The target is a nucleotidyltransferase family protein from Actinomycetota, or possibly one domain of it: MSDCRAVRLAALLRAGGARFEVVGGTARHLAGDPRVPRDLDVAVRPDDVEALAVALGGVGAVLDPARARRLRVLRVDTAYGPLDVFVGAA

The starting design is a minibinder of 91 residues: SESLPEKMVRVFRRLPPEGKAALREALERMERGEEVSPSDFFFDVEQAIDPEESEENPEVYLMTKAVGREVLRAGVSIAVVREAIVRVLRE

This is the structural model for those sequences.
């Protein structure tokens, strides 16, 4: 359960300095749902988008902070699986 | 300004066949008297969609997850979700 690549990606991004809340299917899986998520879902405050971009750079992925703030919902491909980013707490 | 029920209907209309099948399955469970939470429902729909199967699927997949997040944060009842499903399935 805890060895899915979404959980591993979250750990790598946090080690890289990112601040975010795990949400959606990933959070549900961590709470006990046996269905393994295909991607990592994170909610990030607008003020924390740069740190997420830096952490993603550390794993070879690209996130443009301005684009992320503008779109508010976007998908980033990484070697550790897809990341879905939800910018701003509604 | 679009209401959350209207947003659900708009997003659900764009679901691929496997996503609409998940709507139908959820409605059938509700009609049988089974407890279906909004959290379970949106995760079921998300799991039914393969974001890589077509060029449109990544967008619909993300919008489904986004509207699901809004529904859960707002505490919207399953009855409101059910109404949106019915509207979509009846066209």
């Amino acid at each position: 359960m805890s060895d899915c690549r979404a959980v591993r990606l979250a750990a790598l991004l946090r080690a890289g300095g990112a601040r975010f809340e795990v949400v959606g299917g990933t959070a549900r899986h961590l709470a006990g749902d046996p269905r393994v998520p295909r991607d990592l879902d994170v909610a990030v405050r607008p003020d924390d988008v740069e740190a997420l971009a830096v952490a993603l750079g550390g794993v070879g992925a690209v996130l443009d902070p301005a684009r992320a703030r503008r779109l508010r919902v976007l998908r980033v491909d990484t070697a550790y699986g897809p990341l879905d980013v939800f910018v701003g707490a509604a | 300004s679009e209401s959350l029920p209207e947003k659900m209907v708009r997003v659900f209309r764009r679901l691929p066949p496997e996503g609409k099948a998940a709507l139908r399955e959820a409605l059938e469970r509700m009609e049988r008297g089974e407890e279906v939470s909004p959290s379970d429902f949106f995760f079921d729909v998300e799991q039914a969609i393969d974001p890589e199967e077509s060029e449109e699927n990544p967008e619909v997949y993300l919008m489904t997850k986004a509207v699901g997040r809004e529904v859960l944060r707002a505490g919207v009842s399953i009855a409101v979700v059910r109404e949106a499903i019915v509207r979509v399935l009846r066209e």

The site has an arginine-rich side, where target R28, R35 and R38 meet the binder's third helix and the loop after it. The binder's fourth helix covers an acidic cluster, target D39, D41 and D84, and a strand surface bearing target V73, L74, R75 and F86. All structures and binding outcomes here are computed predictions, not measurements. Each round makes a mutation in the current lead, the best design so far.

The first round tries R73→K, and predicted binding holds about steady. Neither arginine nor lysine makes a lasting target contact from this fourth-helix position, and the charge is conserved. The starting design remains the current lead.

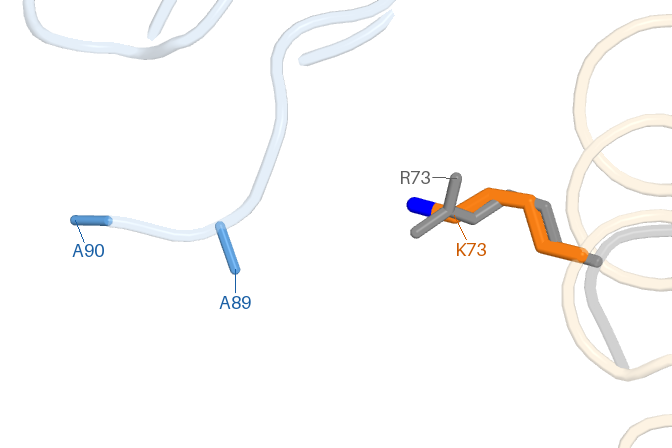
Binder R73→K beside target A89 and A90, with the old side chain in gray, the new one in orange and target residues in blue. In every panel, a dashed line is a polar contact in that particular model; the text counts only contacts that most of the models share.

For R69→L, also in the fourth helix, the model predicts improved binding. Arginine rests against target F86, whereas leucine touches both F86 and V23, suggesting that a compact hydrophobic side chain suits this nonpolar patch. Binder R73 also gains a salt bridge to target E21. The mutation is carried forward.

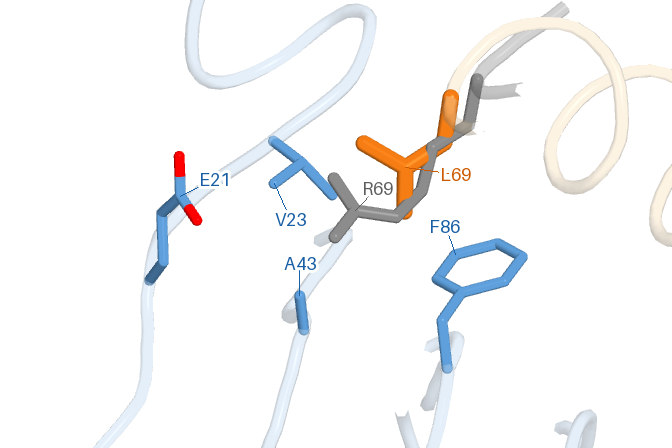
Binder R69→L with target E21, V23, A43 and F86.

Against the current lead, K65→R is predicted to bind far worse. From the fourth helix, lysine forms salt bridges with target D39, D41 and D84 and lies against F86. With arginine, the binder can no longer be placed reliably. Since the charge is unchanged, the acidic cluster may accommodate lysine's small ammonium group better than a broad, flat guanidinium.

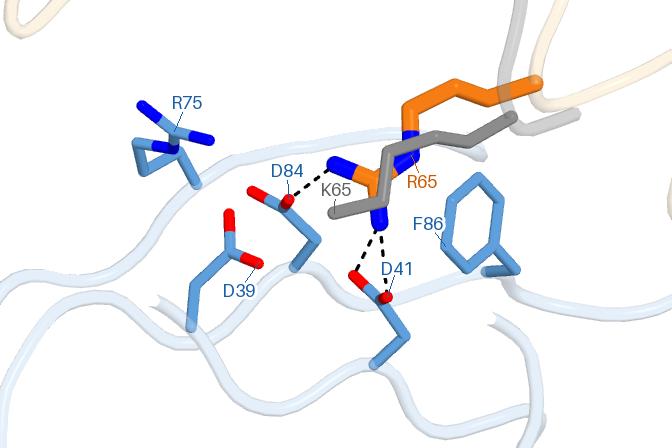
Binder K65→R with target D39, D41, R75, D84 and F86.

L62→A probably brings a large loss in affinity, according to the model. This fourth-helix leucine sits against target V73, L74 and D84, and the alanine variant has no dependable bound arrangement. A methyl group presumably falls short of the strand surface that leucine covers.

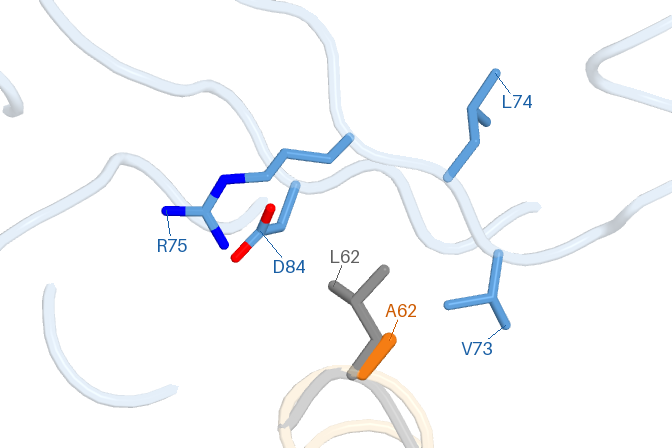
Binder L62→A, laid onto the earlier design's pose, with target V73, L74, R75 and D84.

The next round tries E46→D in the third helix, and modelled binding drops. Glutamate makes a backbone hydrogen bond with target R38 despite lying near the like charges of target D39 and D41. Aspartate keeps no steady contact, while binder I49 loses its bond to target R38 and binder Y61 its packing against target D39. Shortening the side chain appears to loosen the hold on this target loop.

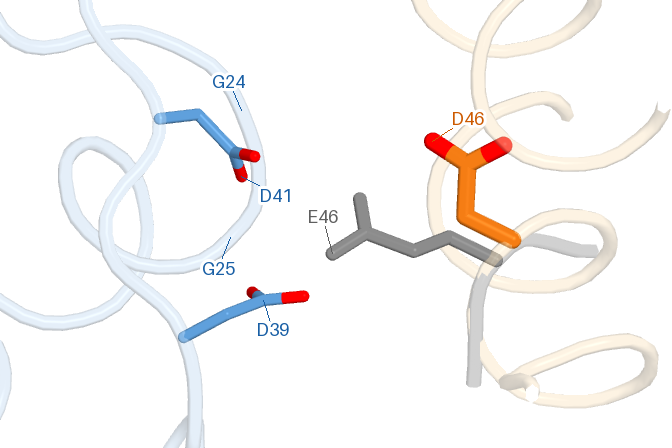
Binder E46→D with target G24, G25, D39 and D41.

The prediction for L69→Y is severely impaired binding. Tyrosine still touches target V23 but exchanges target F86 for A43, and the bridge from binder R73 to target E21 disappears. New contacts from binder Q47 and P51 to target R38 do not compensate. The ring may be too bulky for the patch, and leucine stays.

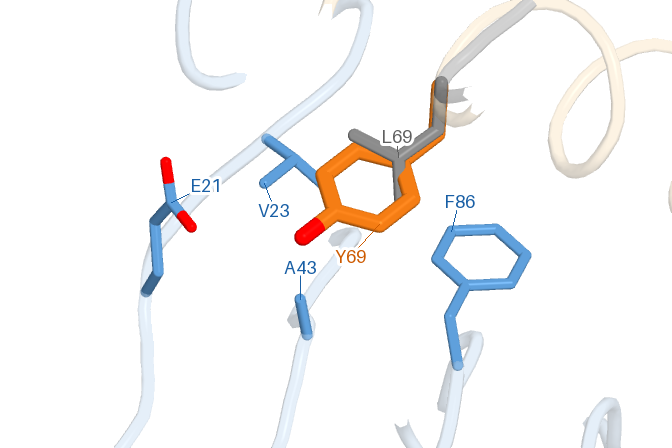
Binder L69→Y with target E21, V23, A43 and F86.

Compared with the current lead, D40→Y in the third helix is expected to bind worse. Aspartate's salt bridge with target R28 gives way to simple packing on that residue, although binder Q47 gains a backbone hydrogen bond to target R38. The rigid ring may fit poorly here, but the contacts alone do not establish the cause.

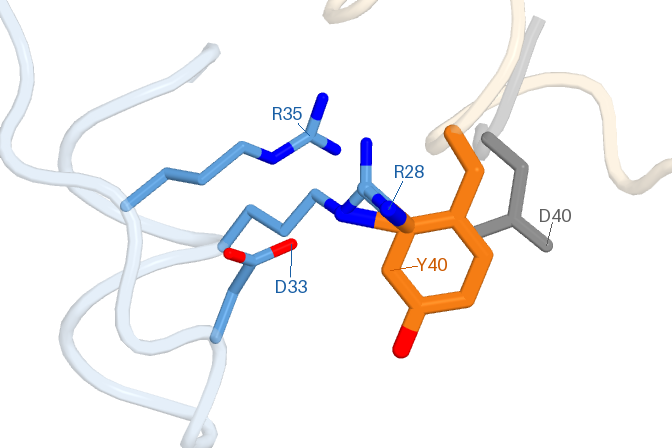
Binder D40→Y with target R28, D33 and R35.

I49→Y, in the loop after the third helix, reads as a probable gain in computed affinity. Both residues make a backbone hydrogen bond to target R38, so the benefit may be indirect. Binder E46 gains a hydrogen bond to the backbone of target G25, and binder D50 and K65 settle against target R38 and D84 respectively, though binder Y61 loses its packing on target D39. Tyrosine joins the current lead.

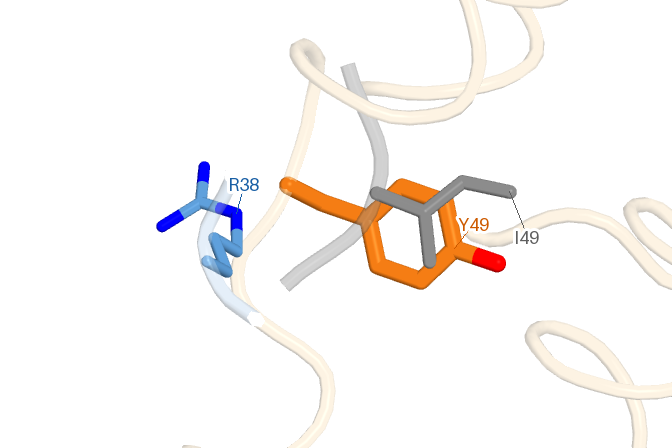
Binder I49→Y with target R38.

With P58→L, early in the fourth helix, predicted binding rises. Both side chains lie against target R75, but binder P51 now meets target R38, and binder Y61 packs against target R38 and D39. The recently gained contacts of binder E46 and D50 are lost. Replacing the rigid proline may let the helix and loop settle differently, and the mutation is kept.

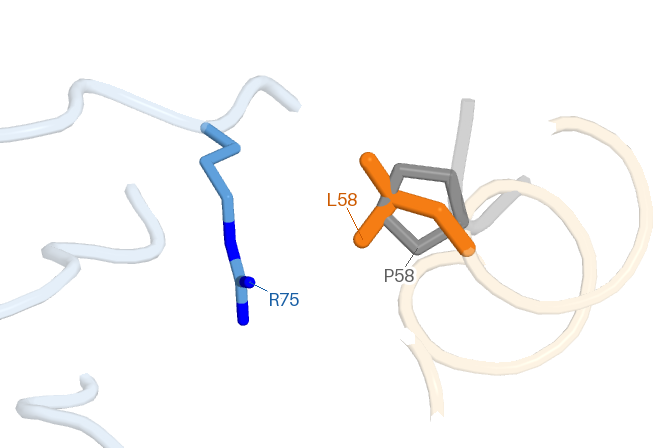
Binder P58→L with target R75.

For E25→R, the model returns essentially unaltered binding. This second-helix position has no steady target contact with either charge. Contacts shift elsewhere, including a new hydrogen bond from binder Q47 to the backbone of target V36, without evident benefit. The current lead is unchanged.

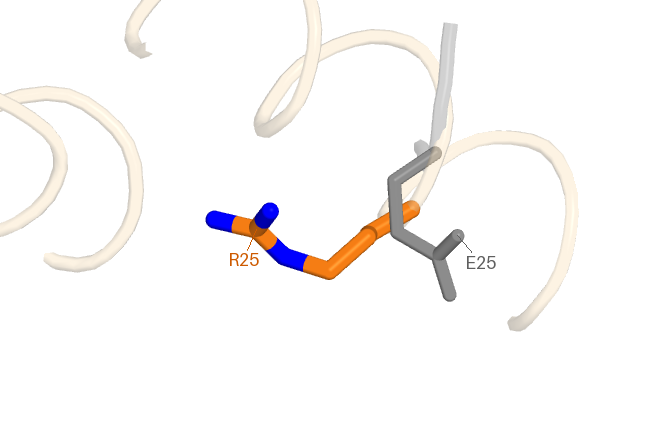
Binder E25→R, with no target residue close enough to be drawn.

Relative to the current lead, D40→R is predicted to bind better. Arginine gives up the salt bridge to target R28 and packs against it, close to the positive charges of both target R28 and R35. Meanwhile binder F43 reaches target P37, and binder E46 gains hydrogen bonds with target G25 and R38. These gains may outweigh the repulsion, though the local contacts do not explain why arginine helps where tyrosine hurts. The mutation is carried forward.

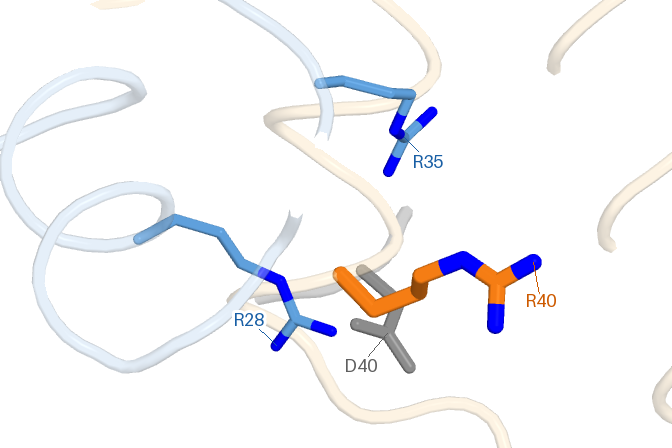
Binder D40→R with target R28 and R35.

Y61→Q, in the fourth helix, probably costs affinity in the model. Tyrosine lies along target R38 and D39 and hydrogen bonds to the latter, whereas glutamine only grazes target D39 and R75. Binder Q47 also loses its bond to target R38, and binder L69 its contact with target F86. The ring seems to supply both packing surface and reach for its hydroxyl.

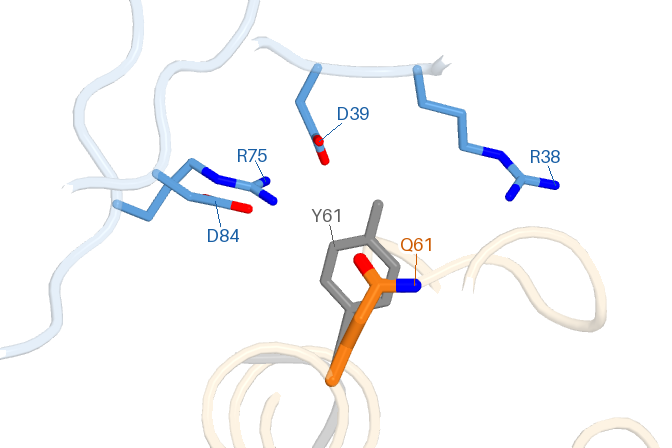
Binder Y61→Q with target R38, D39, R75 and D84.

Another round tries F43→L in the third helix, and computed binding falls. Phenylalanine spans target G25, R28, D33, R35 and P37, while leucine retains only the arginines. Hydrogen bonds from binder E46 and Q47 to the backbone of target G25 and V36 also disappear. Hydrophobicity alone is apparently no substitute for the broad aromatic face.

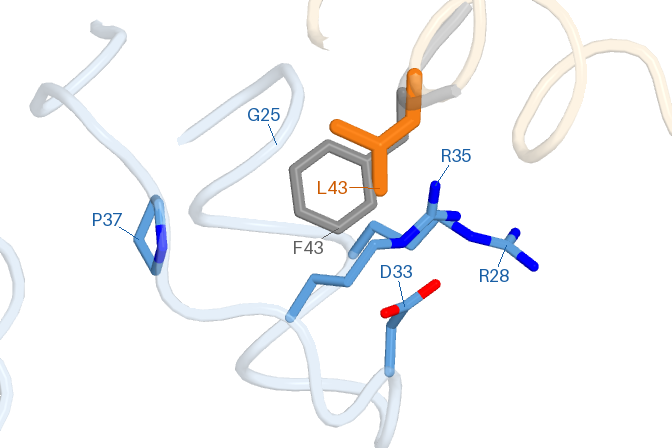
Binder F43→L with target G25, R28, D33, R35 and P37.

The modelled result for L62→D is greatly impaired binding. In the current lead, leucine rests against target D84, and with aspartate no reliable complex emerges. Placing one carboxylate beside another is likely unfavorable, but the similar result with alanine points to lost hydrophobic bulk as the shared problem.

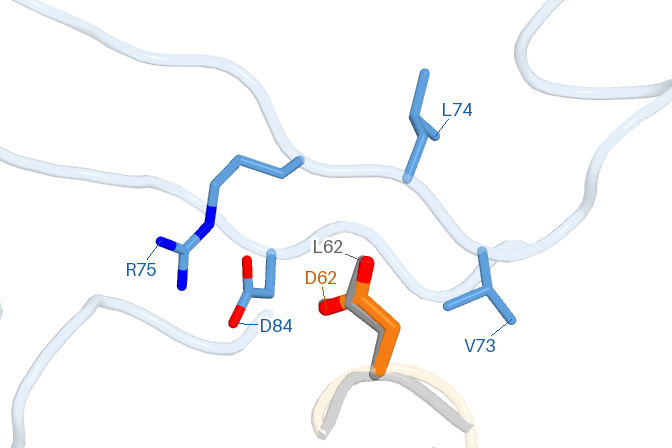
Binder L62→D, laid onto the earlier design's pose, with target V73, L74, R75 and D84.

Set against the current lead, the loop mutation E52→Y is expected to bind far worse. Glutamate forms a salt bridge with target R75. Tyrosine instead packs against that arginine and hydrogen bonds to target R75 and D77, while binder E46 loses its bond to target G25. The new neutral contacts seem a poor replacement for the charge pair.

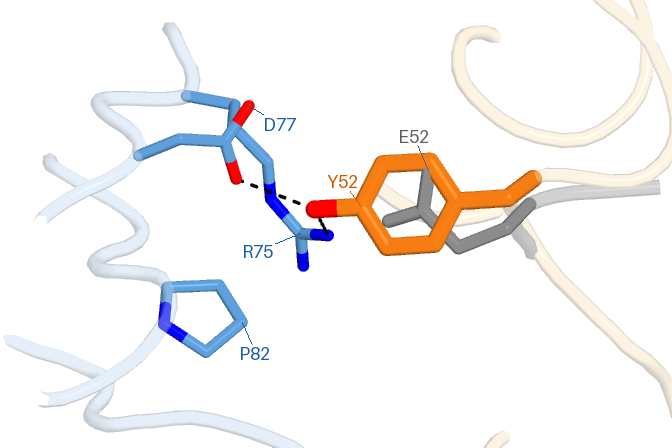
Binder E52→Y with target R75, D77 and P82.

D44→R, in the third helix, points to a large loss in predicted affinity. Aspartate pairs with target R35, which the new arginine scarcely reaches, and the bond from binder E46 to target G25 is again lost. Reversing the charge plausibly turns attraction into repulsion, even though the same substitution is favored one helical turn away at binder position 40.

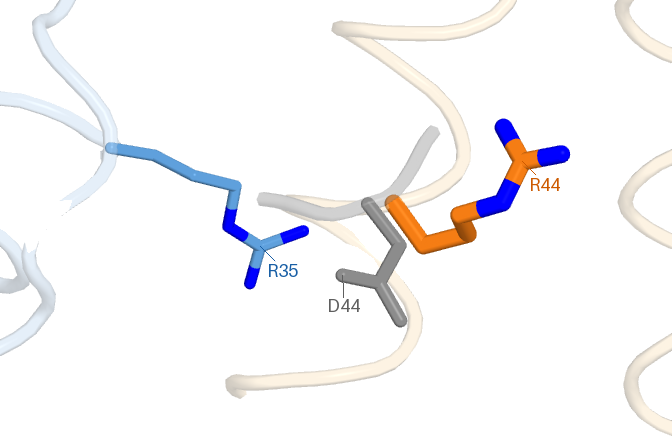
Binder D44→R with target R35.

When F43→H is tried, modelled binding declines. Histidine keeps contact with target G25, R28 and R35 but not D33 or P37, and hydrogen bonds from binder E46 and Q47 to the target are lost. Leucine misses target D33 and P37 too, which suggests that the full size of the phenyl ring matters.

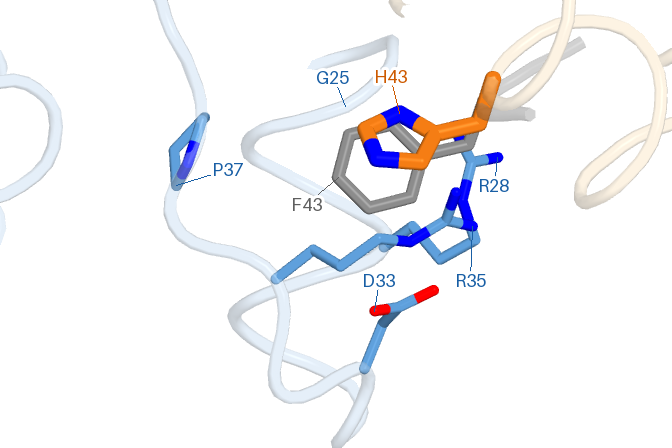
Binder F43→H with target G25, R28, D33, R35 and P37.

A66→N, in the fourth helix, probably makes no real difference to computed affinity. Asparagine keeps alanine's contact with target F86 and adds target V73, while binder K65 gains packing against target D41 and D84. There appears to be room for the larger residue but no advantage, so alanine stays.

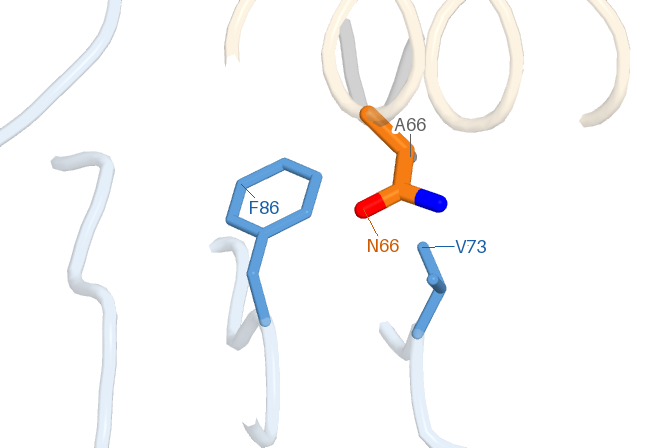
Binder A66→N with target V73 and F86.

The best design overall carries R69→L, I49→Y, P58→L and D40→R. It is predicted to bind far better than the starting design, and its interface is modelled with confidence.

Its sequence is: SESLPEKMVRVFRRLPPEGKAALREALERMERGEEVSPSRFFFDVEQAYDPEESEENLEVYLMTKAVGLEVLRAGVSIAVVREAIVRVLRE

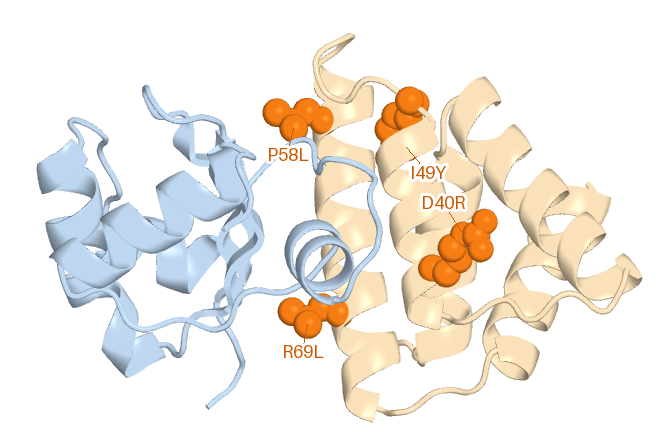
The whole final complex, with the target in pale blue, the binder in pale orange and the side chains that differ from the start as orange spheres.

The predictions favor a binder whose fourth helix presents lysine at position 65 to target D39, D41 and D84, supported by leucine at 62 on the strand surface and tyrosine at 61 along target R38 and D39. Leucine is also preferred at binder position 69, against target V23 and F86, and at 58, against target R75. In the binder's third helix and the following loop, they favor phenylalanine at 43, glutamate at 46, and acidic residues at 44 and 52 to pair with target R35 and R75. Binder R40 and Y49 are favored as well, possibly through their effects on neighboring contacts.

The changes most strongly disfavored in the binder are shrinking L62 or making it acidic, exchanging K65 for arginine, placing tyrosine at 69, and giving up the charge pairs of D44 or E52. Smaller side chains at 43, 46 and 61, or tyrosine at 40, carry lesser predicted costs. In the model, this target rewards side-chain shape as well as charge, so neither a conserved charge nor an added contact is enough to make a mutation safe.